User: How can a nanobody hold a site that mixes greasy helical side chains with loops bearing hydroxyls, charges and exposed backbone? The target is a DNA-binding response regulator from an Anaerolineales bacterium.

Target sequence: MISNIRLLFYGDSIFLAGLKAALATAVPHHHPFITKSLPADSPNALDHIRAYHPQAIIFDLTAPNLPIFAIPLLREQPDLLLIGLDPCRDDLLVLSGQSSQAVHINDLITILSHQETAV

Starting nanobody: QVQLVESGGGLVQAGGSLRLSCAVSGRIIDPYALGWFRQAPGKEREFVATIIPSLGKTLYADSVKGRFTISRDTAKNMVFLQMNSLKIEDTALYYCAVEARNTYYSSPYNPSVIYWGQGTQVTVSS

A model of the two together, with the target as the first chain:
Amino acid sequence: MISNIRLLFYGDSIFLAGLKAALATAVPHHHPFITKSLPADSPNALDHIRAYHPQAIIFDLTAPNLPIFAIPLLREQPDLLLIGLDPCRDDLLVLSGQSSQAVHINDLITILSHQETAV
Amino acid sequence: QVQLVESGGGLVQAGGSLRLSCAVSGRIIDPYALGWFRQAPGKEREFVATIIPSLGKTLYADSVKGRFTISRDTAKNMVFLQMNSLKIEDTALYYCAVEARNTYYSSPYNPSVIYWGQGTQVTVSS
């Protein structure tokens, strides 16, 4: 069964309003994105997000009201994507949850050892 | 001080046209987005159109696509909204808005600020 992708636009950015409008028309022939907006000063933001069950939350990296609920929410919903957009750089930041069991220092060393540094 | 002053609103018959203007004064050098919003009585403010200079793109709400055109005169610091084929449901207070970094901070990590005009009334009659 094909389900719609639920997107939540968080914040009051002009850039996000334009992007939401553009995305609403980007997939006209298939199951479209379902979109909702949530203002940055919305009370009970977490409750609204949990009731909506988004696959992604999209926000403006330059906005003064970044989603402070990001870490708690990613711990609850590891498949959720938090997508931050920078309107002046045409780039984005994707945050997702990845957790593992770490009961020994060697587990942390293993995680850090997969970080290769170019010199 | 940054100031946005809208003009060009008024009363117009359905099917008619209006051109809204927004004069932007003050120290905004490189705005991230410039746009128009509207608010009808008893409704929430809604997005109408935007220009995103870094992408060279204009974006529109579905309800106005094909009828409204946003444009900009960078040299004169003006933003325009050409509204054609006006409908009764286009009746609203129209706001100009500009999103930019505060010009008194030079850090690339400064948050953006949205500046709003006072609005200009557009009334469409049958």
């Amino acid at each position: 069964m094909i389900s719609n992708i639920r997107l939540l636009f968080y914040g009051d950015s002009i850039f996000l309003a334009g992007l939401k409008a553009a995305l609403a028309t980007a997939v006209p022939h298939h199951h479209p994105f379902i979109t909702k907006s949530l203002p940055a000063d919305s009370p009970n933001a977490l409750d609204h997000i949990r009731a909506y069950h988004p696959q992604a939350i999209i926000f403006d990296l330059t906005a003064p009201n970044l989603p402070i609920f990001a870490i708690p929410l990613l711990r609850e919903q590891p498949d959720l994507l938090l997508i931050g957009l920078d309107p002046c750089r045409d780039d984005l930041l994707v945050l997702s949850g990845q957790s593992s069991q770490a009961v020994h220092i060697n587990d942390l060393i293993t995680i850090l050892s997969h970080q290769e540094t170019a010199v | 001080q940054v100031q946005l002053v809208e003009s060009g609103g008024g009363l117009v018959q359905a099917g008619g046209s209006l051109r809204l203007s927004c004069a932007v004064s003050g120290r905004i050098i490189d705005p991230y987005a410039l746009g128009w919003f509207r608010q009808a009585p008893g409704k929430e403010r809604e997005f109408v159109a935007t220009i995103i200079p870094s992408l060279g793109k204009t974006l529109y709400a579905d309800s106005v696509k094909g009828r409204f055109t946003i444009s900009r005169d960078t040299a004169k610091n003006m933003v325009f909204l050409q509204m054609n084929s006006l409908k009764i449901e286009d009746t609203a207070l129209y706001y100009c808005a500009v999103e930019a970094r505060n010009t008194y901070y030079s850090s690339p990590y400064n948050p953006s600020v949205i500046y709003w005009g006072q609005g200009t009334q557009v009334t469409v009659s049958s």

Advisor: It has to cover nonpolar surface while finding partners for the polar groups it buries. All structures and outcomes here are computed predictions, unverified by experiment. Numbering runs sequentially along each chain, not by an antibody scheme. The starting nanobody has no reliable pose, so its contacts are unknown.

User: Take the binder's Glu99, in CDR3. E99T would impair recognition of the target. True?

Advisor: True, predicted recognition falls. With the shorter threonine there is still no dependable pose to explain why.

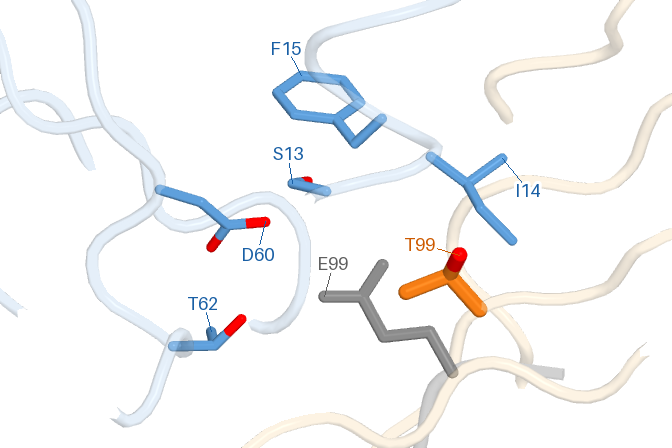
E99T near target Ser13, Ile14 and Asp60, with the old side chain gray, the new one orange and target residues blue. The close-ups each come from a single predicted structure, whose polar contacts are dashed; the text follows the consensus of the predictions, so the two can differ.

User: Does E99L outperform the running best, still the starting design?

Advisor: No, it is predicted to underperform. The pose stays uncertain, but trading the charge for hydrocarbon seems unhelpful.

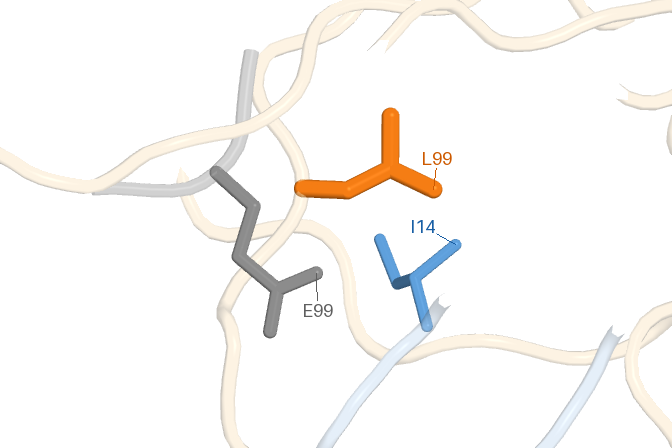
E99L near target Ile14.

User: Classify S54W with L59Q, both in CDR2: enhancing, neutral or detrimental?

Advisor: Neutral for predicted affinity. No trustworthy contacts emerge, and neither swap is kept.

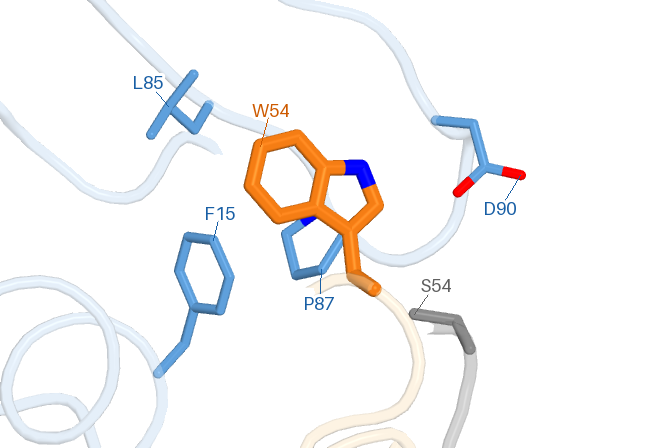
S54W near target Phe15, Pro87 and Asp90.

User: Would E99I, P111L and S112Y together, all in CDR3, be a gain or a loss?

Advisor: A predicted loss. The pose remains unresolved, and no single swap can be blamed.

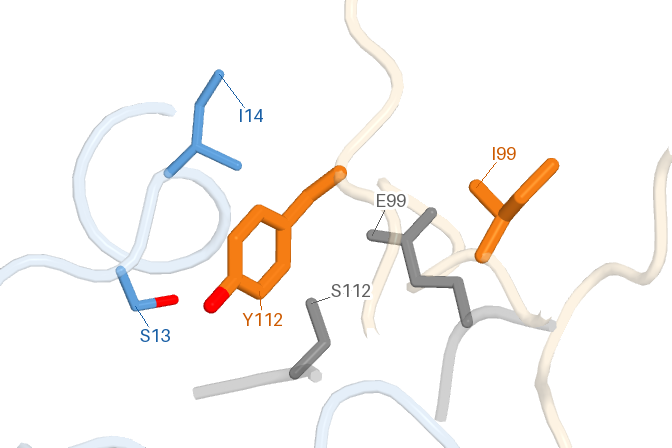
E99I and S112Y near target Ser13 and Ile14.

User: What would you expect from E99H?

Advisor: Expect weaker binding. Histidine can hydrogen-bond, so polarity alone seems insufficient here, though there is no settled pose to show why.

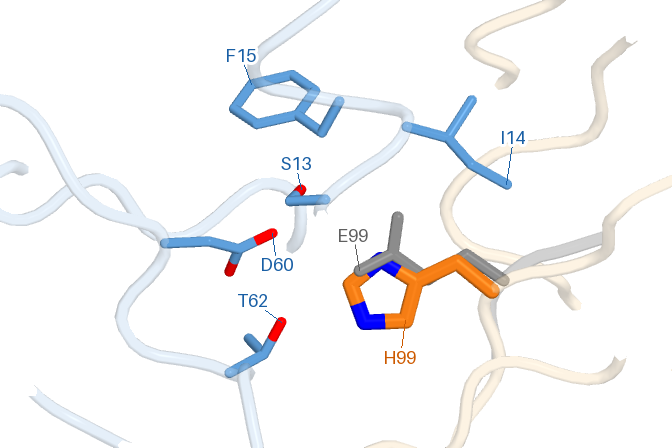
E99H near target Ser13, Ile14 and Asp60.

User: L59F would impair recognition. True?

Advisor: Not true; predicted recognition stays about steady. Phe59 rests against the target's helical Gly18 and Ala22, whose small size may leave room for a ring. With no clear gain, Leu59 stays.

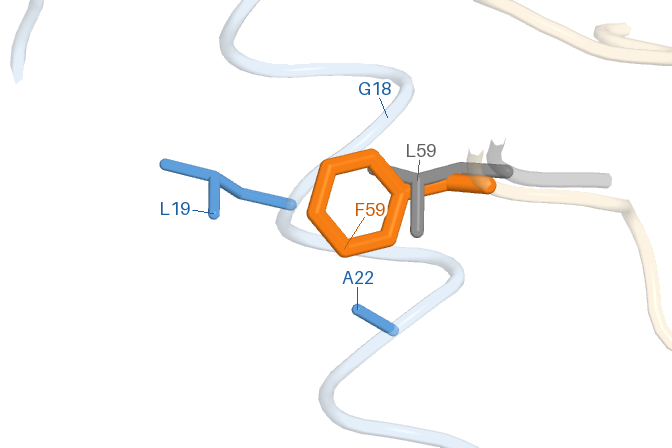
L59F near target Gly18, Leu19 and Ala22.

User: Does Y32L in CDR1, with L55R in CDR2, outperform the running best?

Advisor: Yes, it is predicted to, and becomes the running best. Leu32 lies against target Thr62. Arg55 forms a salt bridge with target Asp90 and hydrogen-bonds to the backbone at Pro87 and Arg89. Arginine's charge and several donors plausibly suit that loop, but the swaps' contributions cannot be separated.

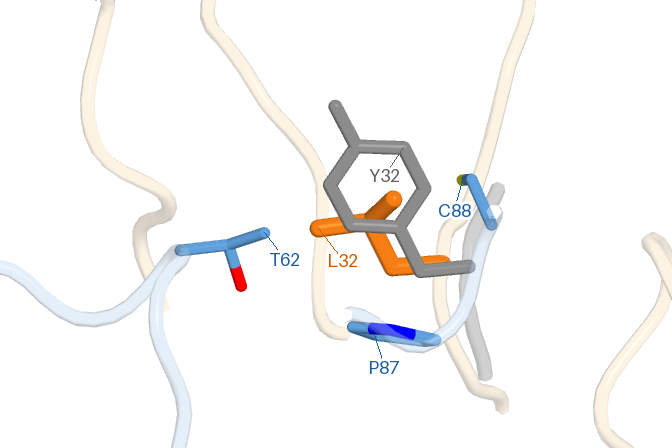
Y32L near target Thr62, Pro87 and Cys88.

User: Classify T50I, L59H and A97F together. What do the old residues touch?

Advisor: In CDR2, Thr50 grazes target Ile14 and Gly18, and Leu59 sits against Gly18. In CDR3, Ala97 meets Ile14. The combination is strongly detrimental to predicted affinity, and the pose becomes unreliable. Crowding against the helix is possible, but no swap is isolated.

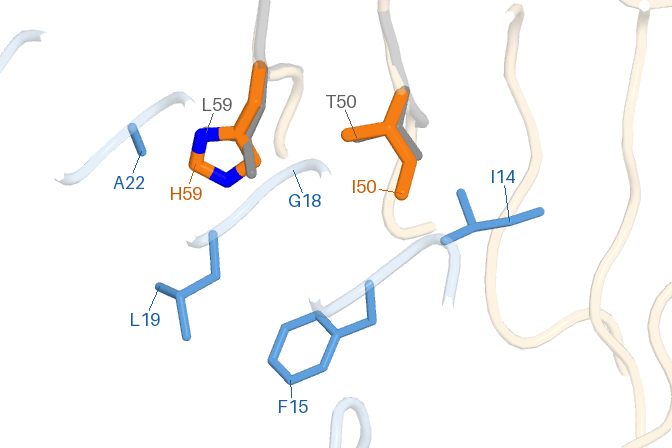
L59H and T50I near target Ile14, Gly18 and Ala22.

User: Would A97E alone, replacing that methyl against target Ile14, be a gain or a loss?

Advisor: A predicted loss, with no dependable pose. A larger, charged side chain probably fits poorly beside nonpolar Ile14.

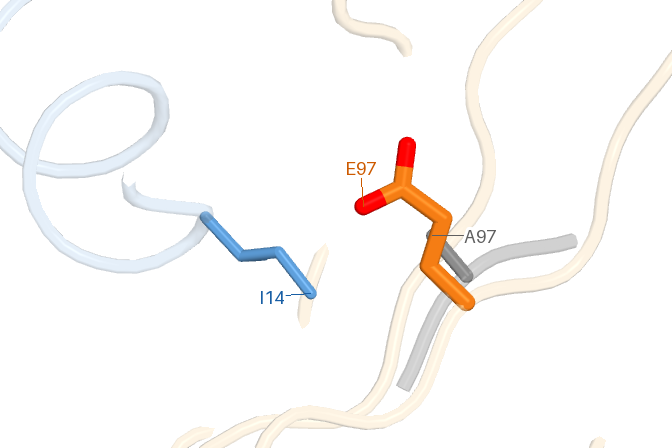
A97E near target Ile14.

User: The binder's Leu32 leans on target Thr62. What would you expect from L32N?

Advisor: Expect stronger binding; this becomes the running best. Asn32 hydrogen-bonds to Thr62 and touches Pro87, while the binder's Ser112 gains a hydrogen bond to Thr62. The amide may help by partnering the threonine, though packing changes too.

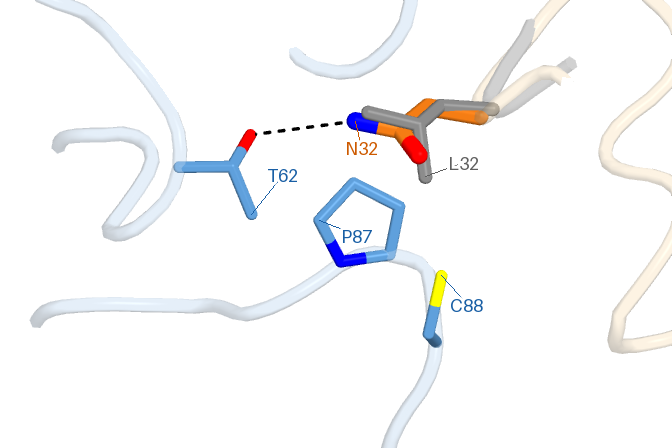
L32N near target Thr62, Pro87 and Cys88.

User: A97V with E99K would impair recognition. True?

Advisor: Ala97 now only brushes target Ile14. Glu99 nestles against Ser13 and Ile14, hydrogen-bonding to Ser13 and the Ile14 backbone, but lies near the like-charged Asp60. And yes, predicted recognition drops sharply, leaving no reliable pose. Lysine might seem a match for Asp60, but it cannot accept hydrogen bonds as glutamate does. Valine's added bulk could also be responsible.

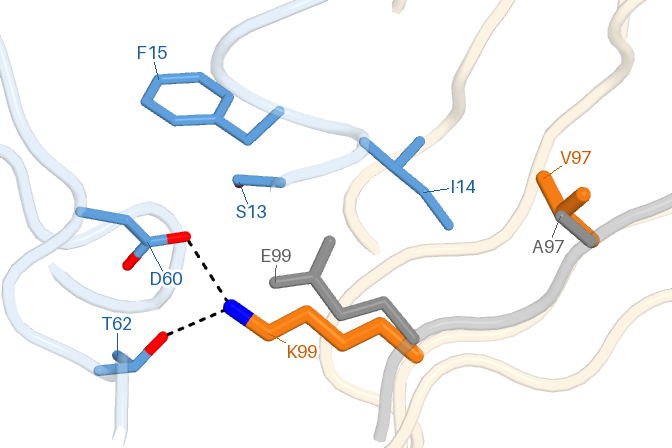
E99K and A97V near target Ser13, Ile14 and Asp60.

User: In CDR3, Ser112 hydrogen-bonds to target Thr62 through both backbone and side chain, while Val113 has no lasting contact. Does S112A with V113I outperform the running best?

Advisor: No, predicted performance is on par, and neither swap is kept. Ala112 retains the backbone-to-backbone bond, and Ile113 makes no steady contact either. The serine hydroxyl appears dispensable.

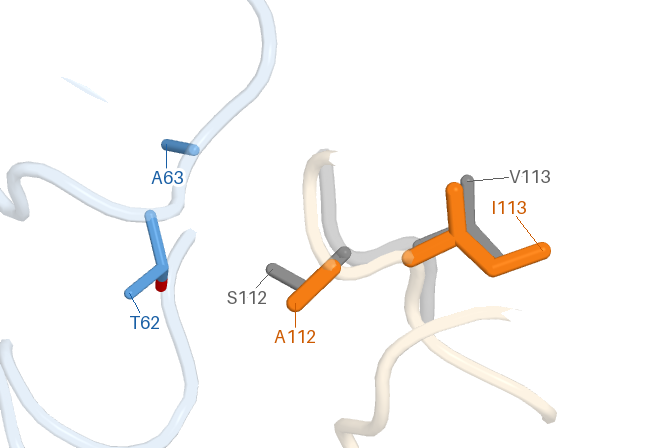
S112A and V113I near target Thr62 and Ala63.

User: Classify E99Q, given Glu99's bonds to target Ser13 and Ile14 and its closeness to Asp60.

Advisor: Enhancing for predicted affinity, making this the running best. Gln99 keeps those bonds and adds others to Asp60 and the Phe15 backbone. The amide probably turns repulsion into a hydrogen bond while preserving glutamate's reach. Threonine, leucine, isoleucine, histidine and lysine all lack that shape with an accepting oxygen at its tip, which may explain their results.

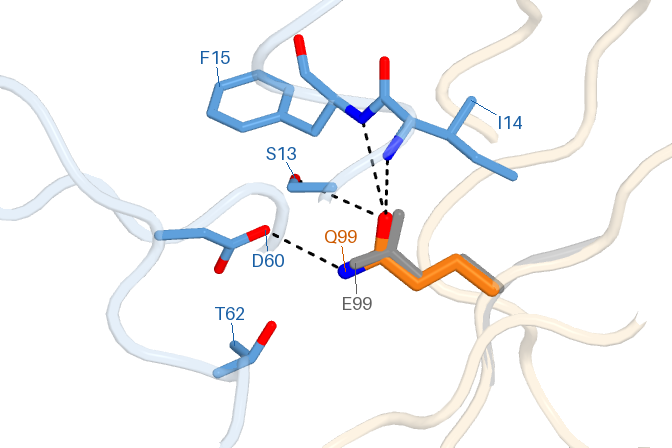
E99Q near target Ser13, Ile14, Phe15 and Asp60.

User: Ser112 sits snugly against target Thr62, hydrogen-bonded to it. Would S112E be a gain or a loss?

Advisor: A large predicted loss. Glu112 still touches Thr62, but its hydrogen bonds are gone, including the backbone one that alanine preserves. The binder's Ile52 gains contact with Pro87, while Arg55 loses its bonds to the backbone at Asp86, Pro87 and Arg89. The longer, charged side chain probably shifts how the binder sits.

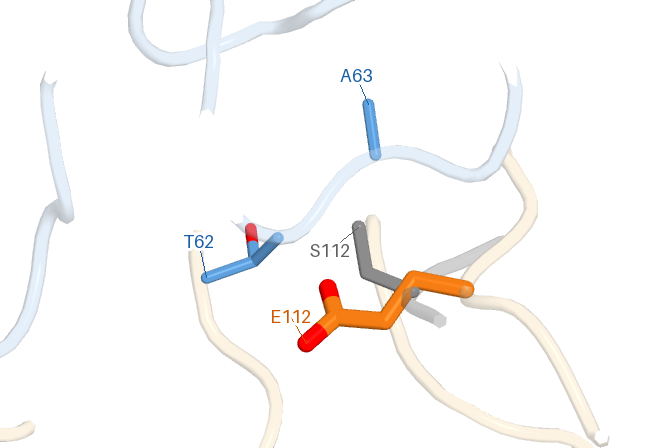
S112E near target Thr62 and Ala63.

User: What would you expect from D30E, N32I and S54R together?

Advisor: Asp30, in CDR1, has no steady contact. Asn32 bonds to target Thr62 and touches Pro87, while Ser54 bonds to the Pro87 backbone and touches Cys88. Expect stronger binding from the swaps, which are all kept.

Glu30 skims Cys88, and Ile32 fits against Thr62, Pro87 and Cys88. Arg54 lies along Cys88 and Arg89, bonds to the Cys88 backbone and forms a salt bridge with Asp90. The binder's Leu59 gains contact with Ala22. Arg55 loses the same backbone bonds as with S112E, so these seem inessential. Broader packing and another salt bridge may compensate, but no swap earns individual credit.

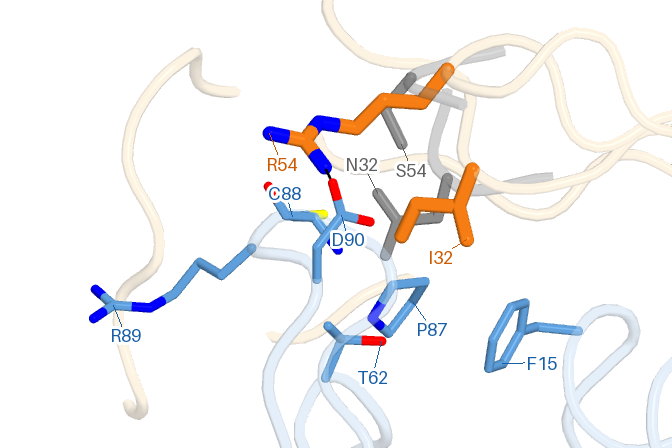
S54R and N32I near target Thr62, Pro87, Cys88 and Asp90.

User: Which design is best overall?

Advisor: That last one, carrying D30E, Y32I, S54R, L55R and E99Q relative to the start. It is predicted to bind far better, with moderate confidence in the interface.

Final nanobody: QVQLVESGGGLVQAGGSLRLSCAVSGRIIEPIALGWFRQAPGKEREFVATIIPRRGKTLYADSVKGRFTISRDTAKNMVFLQMNSLKIEDTALYYCAVQARNTYYSSPYNPSVIYWGQGTQVTVSS

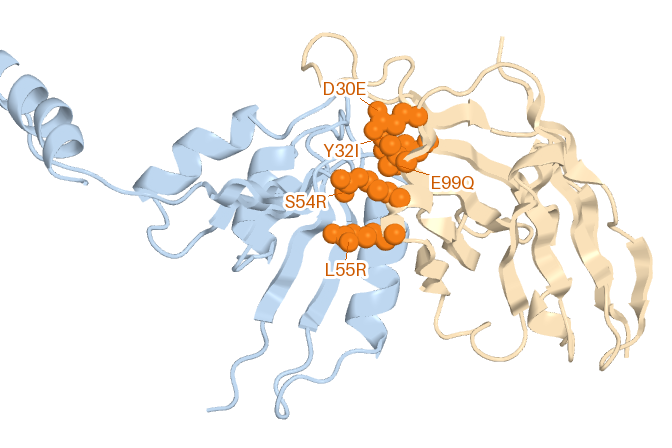
The whole final complex, with the target pale blue, the binder pale orange and side chains that differ from the start as orange spheres.

User: What does this target want from a binder?

Advisor: The predictions favor nonpolar cover for the target's helix from Ile14 to Ala22, supplied by the binder's Ala33, Ile52, Leu59, Ala97, Ile114 and framework Phe37 and Phe47. At binder position 99, they favor glutamine, a neutral donor and acceptor reaching target Ser13, Asp60 and the helix backbone.

Target Thr62 seems to suit a small residue at 112 that preserves the backbone bond, and a compact one at 32 that also reaches Pro87, whether asparagine or isoleucine. Arginines at 54 and 55 pair with target Asp90, though each arrives alongside other swaps.

The predictions argue against nonpolar residues, threonine or histidine at 99, glutamate at 97 or 112 and, less certainly, lysine at 99 or extra bulk at 97.